Researcher: A histidine sits in a loop of this Syntrophorhabdus HD domain protein, beside the helices our nanobody faces. Both chains are numbered sequentially, without antibody numbering.

Target: MMRRGIGTYRLNRTESRIFRLARPYLQVRDNELHAQNAVEFALKLLTFYDAERAVVIPAMILHDVGWSRVSEEITRKASRPHGDRQLARVHEAEGVKIGRKILEEVGYDEIRTAEILAIIDGHDTRDETLSINDRIVKDSDKLTRFAKNFWFWTGQLPMEPEELAGTLEGMIDQWFFLPESKEMARVEIARRRLEMDNRDVAPK

Starting nanobody: EVQLVESGGGLVQAGGSLGLSCSASGLTISRFPMGWYRQAPGKQREFVARIWPRGSTDYADTVKGRFTISRDNAKNTVYLQMNSLKPEDTAVYYCSSGLESSFAYWGQGTLVTVSS

Predicted structure:
């Protein structure tokens, strides 16, 4: 099945080509679906902020391609709460290499390529943001934790869903850079809590 | 405002012991995964130990059996007991709370130096 638990979004021609070239590197850990969800959040945030789509969307598509070059054990250790930043750096460095190749293949603008790669190189480990573009990328990635990744984490962590929801809510005001990201996060957590109250199992 | 303040660092001889504390304000430590990380000169910050809201713990392979993370929820304080210290344990130790490195609060760090 090509579509699983995703919303609708539209990529332009160049972005679609970047995605097709990235897809082989997104076949681990449902990273293709994660990238699609992160892009959907980024497209929403782009409607609220004066940022450059030509930087943000390629960065979102490419940000996790580096996980294709690391072992599954390292990926698990780096992706969990309090994950090892040194292990997370590996996927960022590999992502820069893969991203460069893809952006060069499509003949992407050199200045935008440099910014995209700088955003990828630290998207999980650099606390400081480089620009409004980088803020959108970081916030969009974080938002997936409140949506797609929520039920995945409840299966991977020694935390009950209520504990995870409480922890995520407590982090909203400090960890998101943009006001609209915070509002989106509150909406997503409210949805997850309704799912818990219904005792229905979230789609796997 | 969330603040995490580490204390207890210092100079210690190899084979010795040292206890670190992390006093938290602005969050309730029993609701967050809490952890210790360290950064040696010229190296990237690395995971040391973690305690989950329910009290279970994880350790880096390099410190298992020598280090113990614990907490006192009434004092809102997390501890790291370090035994059988080695020169390679020399680092700045950071207290952290949150779900990922990009979702974490961090303290200022406390220096631990282990002499040979």
């Amino acid at each position: 099945m090509m579509r699983r638990g995703i919303g609708t979004y539209r990529l332009n021609r160049t972005e679609s080509r970047i995605f097709r070239l990235a897809r082989p590197y997104l076949q681990v850990r449902d990273n293709e679906l994660h990238a699609q969800n992160a892009v959907e959040f980024a497209l929403k945030l782009l409607t609220f902020y004066d940022a450059e789509r030509a930087v943000v969307i390629p960065a979102m598509i490419l940000h996790d391609v580096g996980w294709s070059r690391v072992s599954e054990e390292i990926t698990r250790k780096a992706s969990r709460p309090h994950g090892d930043r040194q292990l997370a750096r590996v996927h960022e460095a590999e992502g820069v290499k893969i991203g460069r190749k893809i952006l060069e293949e499509v003949g992407y603008d050199e200045i935008r390529t440099a910014e995209i790669l700088a955003i990828i190189d630290g998207h999980d480990t650099r606390d400081e943001t480089l620009s409004i573009n980088d803020r959108i990328v970081k916030d969009s990635d974080k938002l997936t934790r409140f949506a797609k990744n929520f039920w995945f984490w409840t299966g991977q962590l020694p935390m009950e869903p209520e504990e995870l929801a409480g922890t995520l809510e407590g982090m909203i005001d400090q960890w998101f850079f943009l006001p609209e990201s915070k509002e989106m996060a509150r909406v997503e957590i409210a949805r997850r809590r309704l799912e818990m109250d219904n005792r229905d199992v979230a789609p796997k | 405002e969330v603040q995490l303040v580490e204390s207890g660092g210092g100079l210690v001889q190899a084979g010795g012991s040292l206890g670190l504390s992390c006093s938290a304000s602005g969050l309730t430590i029993s609701r967050f995964p809490m952890g210790w990380y360290r950064q040696a000169p010229g190296k990237q910050r690395e995971f040391v130990a973690r305690i989950w809201p329910r009290g279970s713990t994880d350790y880096a392979d390099t410190v298992k059996g020598r280090f113990t993370i614990s907490r006192d929820n009434a004092k809102n304080t997390v501890y790291l007991q370090m035994n059988s210290l080695k020169p390679e344990d020399t680092a700045v130790y950071y207290c952290s709370s949150g779900l990922e490195s990009s979702f974490a609060y961090w303290g200022q760090g406390t220096l631990v130096t282990v002499s040979s």

Modeller: That histidine is the target's H82. All structures and binding effects here are computed and would need experimental confirmation. Substitutions are always in the binder, and the residues they touch are the target's.

Researcher: P33 grazes M159 and T167, R54 forms salt bridges with E160 and E163, and S96 has no steady partner. Does P33L/R54H/S96H tend to improve or spoil binding?

Modeller: It is predicted to spoil it badly. No reliable pose emerges, so contacts cannot explain why.

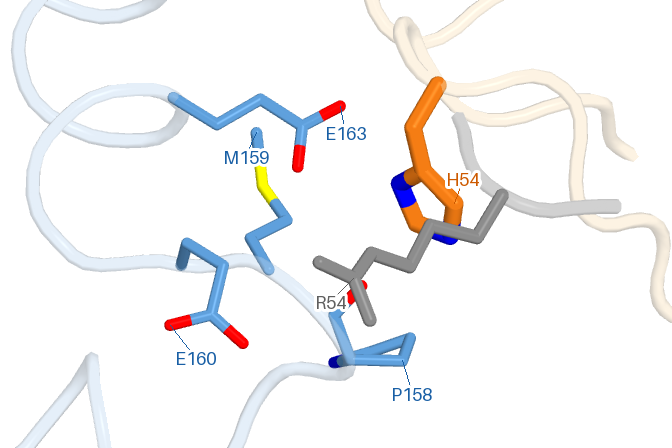
R54H near target E160 and E163, with the old side chain gray, the new one orange and target residues blue. These views use one predicted model apiece and draw its polar contacts as dashes; the description keeps to bonds found in a majority of the models.

Researcher: Does R54H/S97K/L99H improve recognition? S97 has no stable contact, while L99 lies against L164, T167 and L168.

Modeller: No, predicted recognition worsens sharply, again without a dependable pose. A polar histidine may suit that greasy patch poorly.

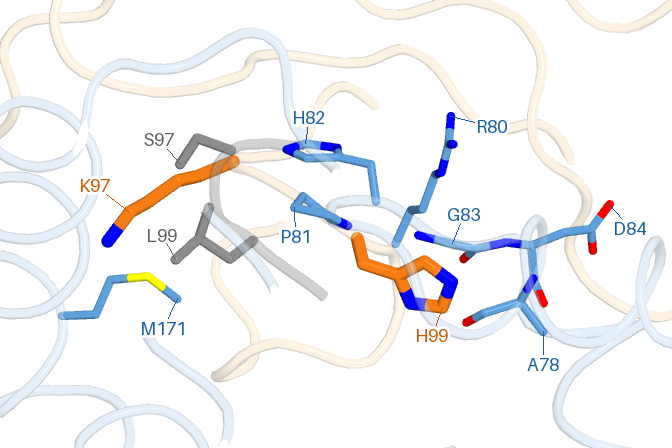
L99H and S97K overlaid on the earlier pose, near target P81, H82 and M171.

Researcher: In CDR3, E100 pairs with R145, S101 brushes G83 and R85, and A104 brushes M171 and W175. Does E100D/S101V/A104S bring stronger binding?

Modeller: Yes, much stronger in the prediction, making it the running best. The pose shifts. D100 keeps the salt bridge and meets W175, V101 nestles against G83, D84, R85, A88 and D124, and S104 hydrogen-bonds to H82's backbone. CDR3 probably fits more snugly, though the credit is shared.

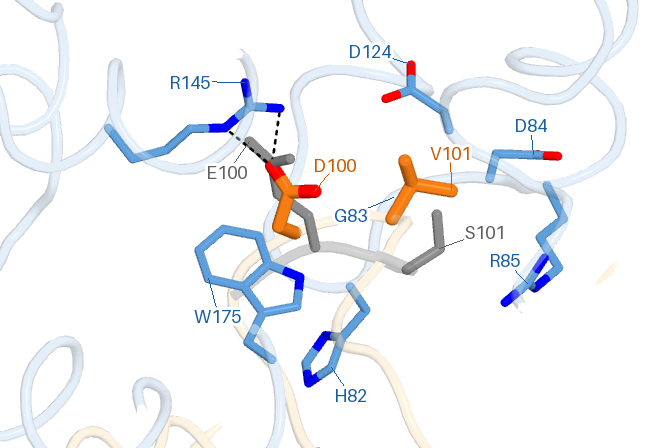
S101V and E100D with target G83, R85, D124, R145 and W175.

Researcher: How does T28I/R31S/V101A stack up? T28 has no lasting contact, R31 hydrogen-bonds to G166 and T167, and V101 sits as you describe.

Modeller: Far behind, as modelled. I28 finds no partner, S31 keeps only the T167 bond, and A101 hardly reaches its neighbours. Alanine may be too small there.

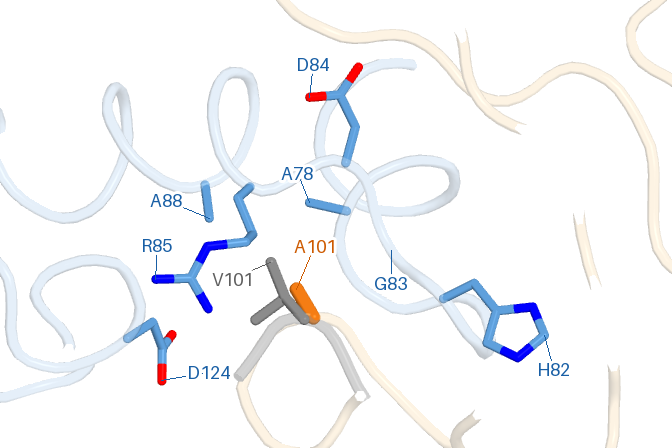
V101A beside target G83, D84, R85, A88 and D124.

Researcher: Does binding survive R31I/R54G? R31 has those two bonds, and R54 now rests on E163, bonding through its backbone.

Modeller: Yes, and predicted binding improves, so this becomes the running best. I31 keeps the backbone bond to T167, G54 only skims E163, and the binder's W52 regains L157. Neither arginine appears necessary in this pose.

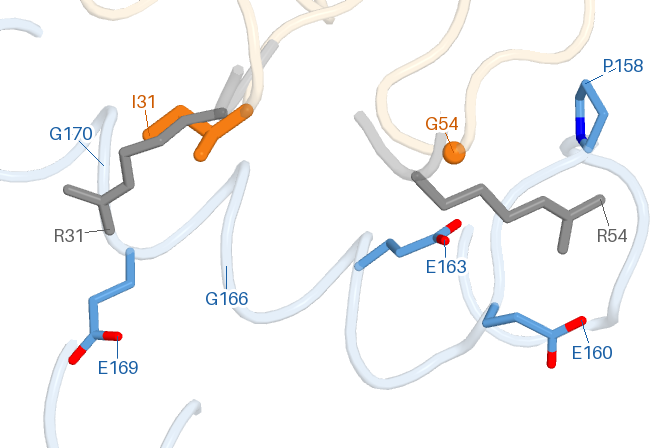
R31I and R54G near target E160, E163 and G166.

Researcher: S97 grazes H82, G98's backbone bonds to it, and S102 touches D124 and hydrogen-bonds to W175. Does S97T/G98H/S102K help or spoil binding?

Modeller: The prediction is much poorer. K102 gains salt bridges with D124 and D141, but the W175 bonds go, and T97 and H98 lose touch with H82. New charge pairs apparently cannot compensate.

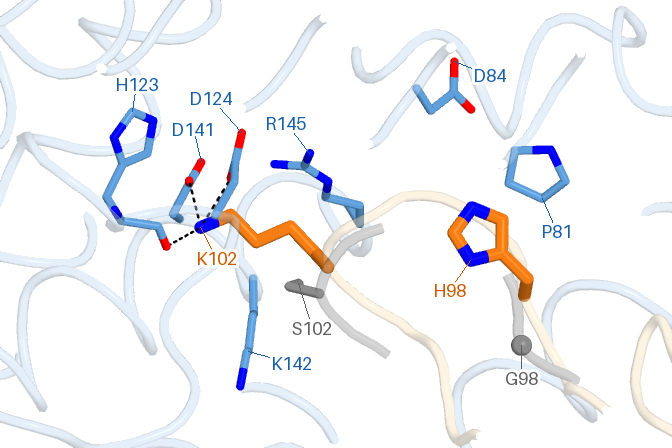
S102K and G98H with target P81, D84, D124 and D141.

Researcher: Does F32I/S96R/F103L improve recognition? F32 covers T167 and M171, S96 hydrogen-bonds to H82, and F103 covers M171 and W175.

Modeller: No, computed recognition falls steeply. I32 loses T167, R96 loses H82, and L103 trades M171 for K142 and R145. Arginine may crowd the histidine, and the smaller hydrophobes may fit the helix less well.

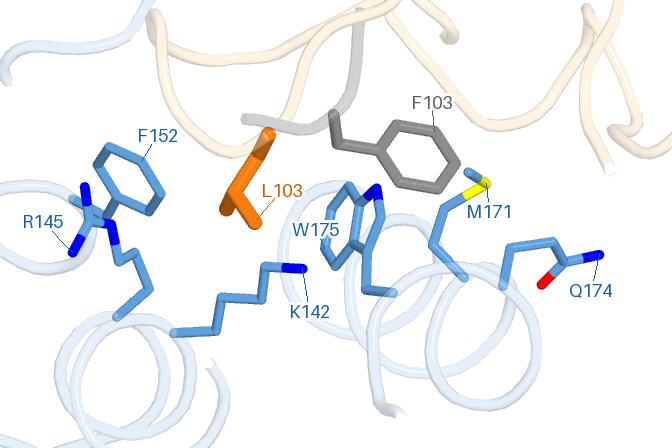
F103L among target K142, R145, M171 and W175.

Researcher: G26's backbone bonds to Q174, L99 touches F152, T167, L168 and M171, and S102 holds W175. Does G26Y/L99F/S102E strengthen binding?

Modeller: No, predicted binding weakens greatly, with no trustworthy pose. All three add bulk, so crowding is possible.

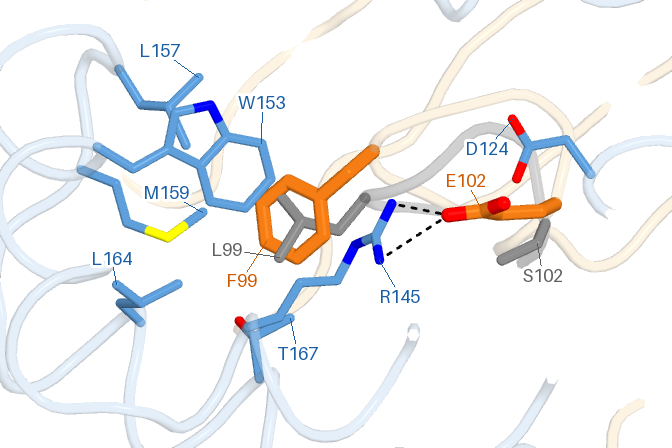
L99F and S102E near target D124, R145, L164 and T167.

Researcher: How does G98S/D100V/S104V compare? G98 bonds to H82, D100 meets R145 and W175, and S104 now only brushes H82, G83 and R85.

Modeller: It is predicted to fall far behind, and the pose is unresolved. Replacing glycine and two polar residues might disturb CDR3's shape.

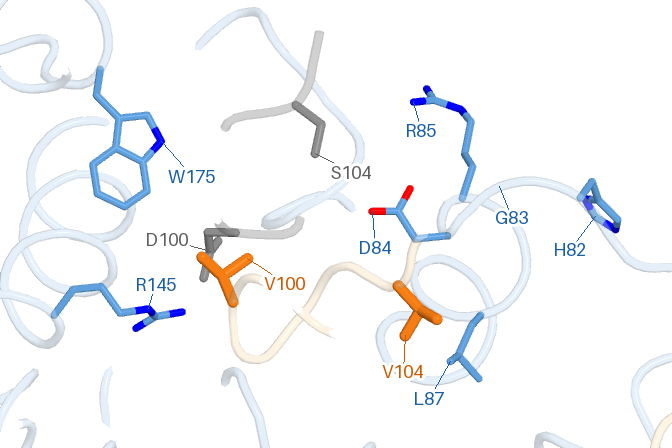
D100V and S104V near target H82, R85, R145 and W175.

Researcher: Does binding survive G54M/S102E intact? G54 skims E163, while S102 contacts D124 and W175.

Modeller: No, it is expected to weaken severely, and no convincing pose appears. Glutamate beside the acidic D124 is a suspect, though methionine may contribute.

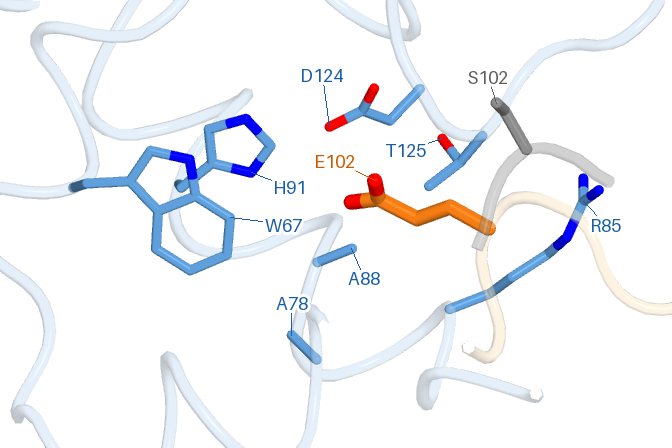
S102E overlaid on the earlier pose, near target R85 and D124.

Researcher: M34 grazes H82, R50 leans on it, and S96 hydrogen-bonds to it. Does M34T/R50T/S96A tend to improve or spoil binding?

Modeller: It improves predicted binding and becomes the running best. T34 and T50 make only light contact, while A96 lies against H82 and bonds through its backbone. The binder's S104 regains H82, its D100 bonds to P81, and its F47 meets R80. Smaller side chains plausibly let the target loop settle in.

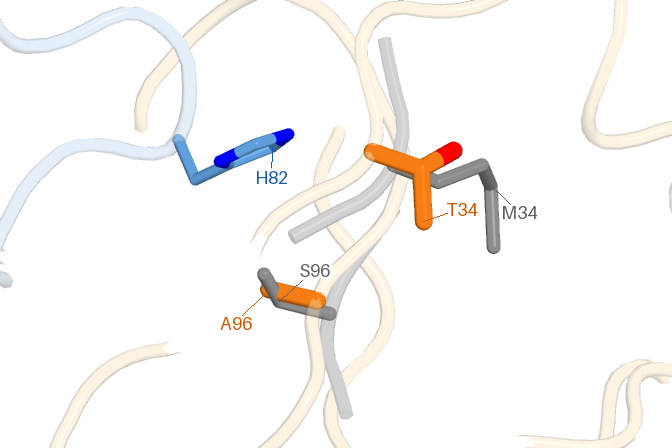
S96A and M34T around target H82.

Researcher: Does T50N/L99V/S104K improve recognition? T50 brushes P81 and H82, L99 touches P81, F152, T167 and M171, and S104 bonds to H82.

Modeller: No, modelled recognition is far worse, with no credible pose. Valine may lack leucine's reach, or lysine may crowd the loop.

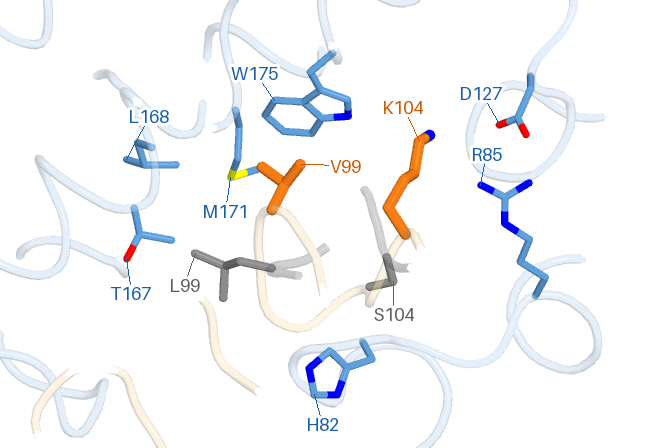
L99V and S104K overlaid on the earlier pose, near target H82, R85, T167 and M171.

Researcher: T50 makes that light contact, V101 touches G83, R85 and D124, and F103 touches M171, Q174 and W175. Does T50S/V101Y/F103Y bring stronger binding?

Modeller: No, predicted binding weakens. S50 loses contact, although Y101 adds hydrogen bonds to P81 and D124, and Y103 adds one to Q174. The binder's A96 loses its H82 bond, suggesting these gains come at the expense of fit.

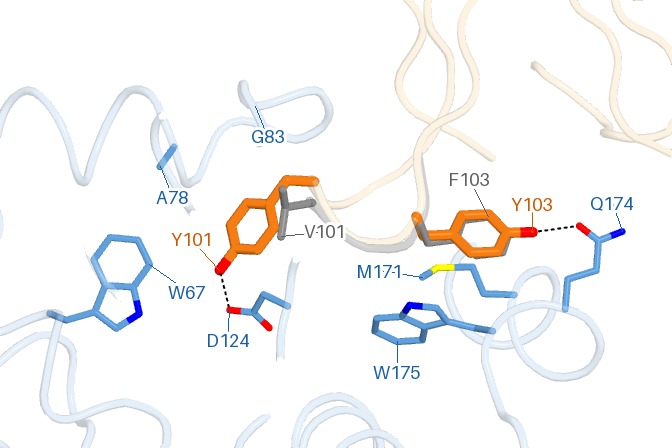
V101Y and F103Y with target G83, D124, Q174 and W175.

Researcher: How does S56R/D100N/V101N stack up? S56 grazes P158, D100 engages P81, R145 and W175, and V101 is as before.

Modeller: Roughly level in the prediction, so the running best stays. R56 rests on P158, N100 loses only the salt bridge, and N101 keeps just G83. That bridge seems dispensable, unless R56 offsets its loss.

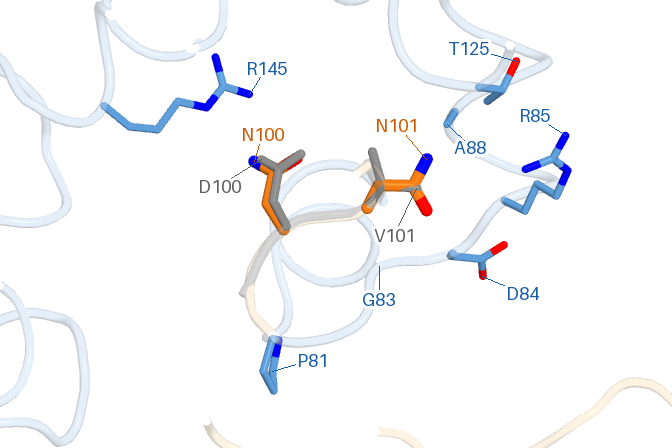
V101N and D100N near target P81, G83, R85 and R145.

Researcher: Does binding survive T34N/A96G/S102E? T34 grazes H82, A96 presses on it, and S102 bonds to W175.

Modeller: No, computed binding drops heavily. N34 still grazes H82, G96 keeps only the backbone bond, and E102 abandons W175 and sits near D124 and D141. Repulsion would fit every variant carrying S102E, though none isolates it.

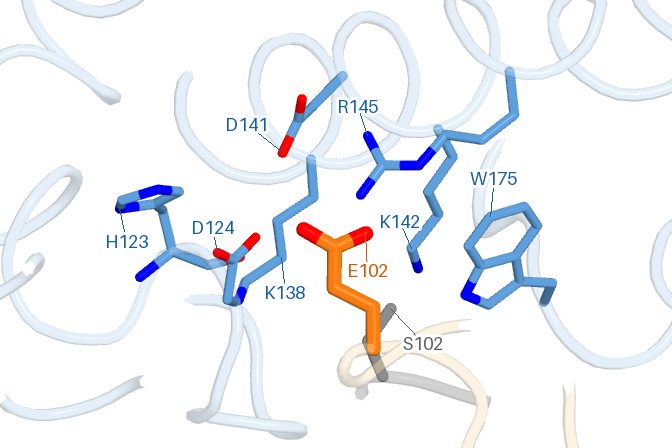
S102E among target D124, D141, K142 and W175.

Researcher: Which design is best overall, and what does this target want?

Modeller: The one carrying R31I/M34T/R50T/R54G/S96A/E100D/S101V/A104S, predicted to bind far better than the start: EVQLVESGGGLVQAGGSLGLSCSASGLTISIFPTGWYRQAPGKQREFVATIWPGGSTDYADTVKGRFTISRDNAKNTVYLQMNSLKPEDTAVYYCASGLDVSFSYWGQGTLVTVSS

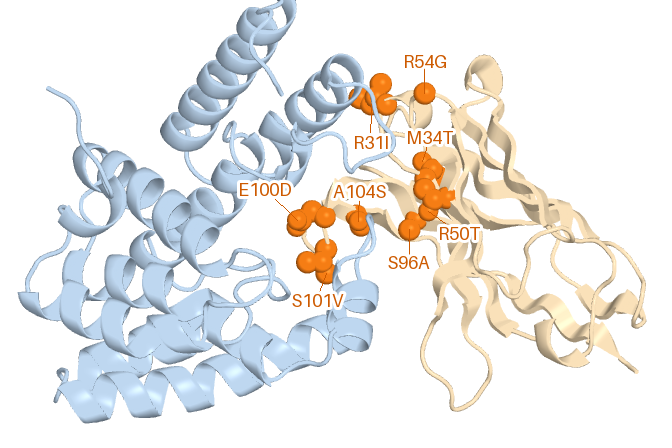
The final complex, target pale blue and binder pale orange, with changed side chains as orange spheres.

Modeller: The predictions favor enclosing the target's H82 with small residues at binder positions 96, 98 and 104, backed by P33, Y37 and W106. They favor hydrophobic binder residues F32, L99 and F103 along the target's T167, M171 and W175, and binder W52 against target L157 to M159. Aspartate or asparagine suits binder position 100, a mid-sized residue like valine suits 101, and serine suits 102. With substitutions always grouped, these preferences are inferences, but they argue against bulk around H82, replacing the binder's L99, or putting a long charged side chain at 102.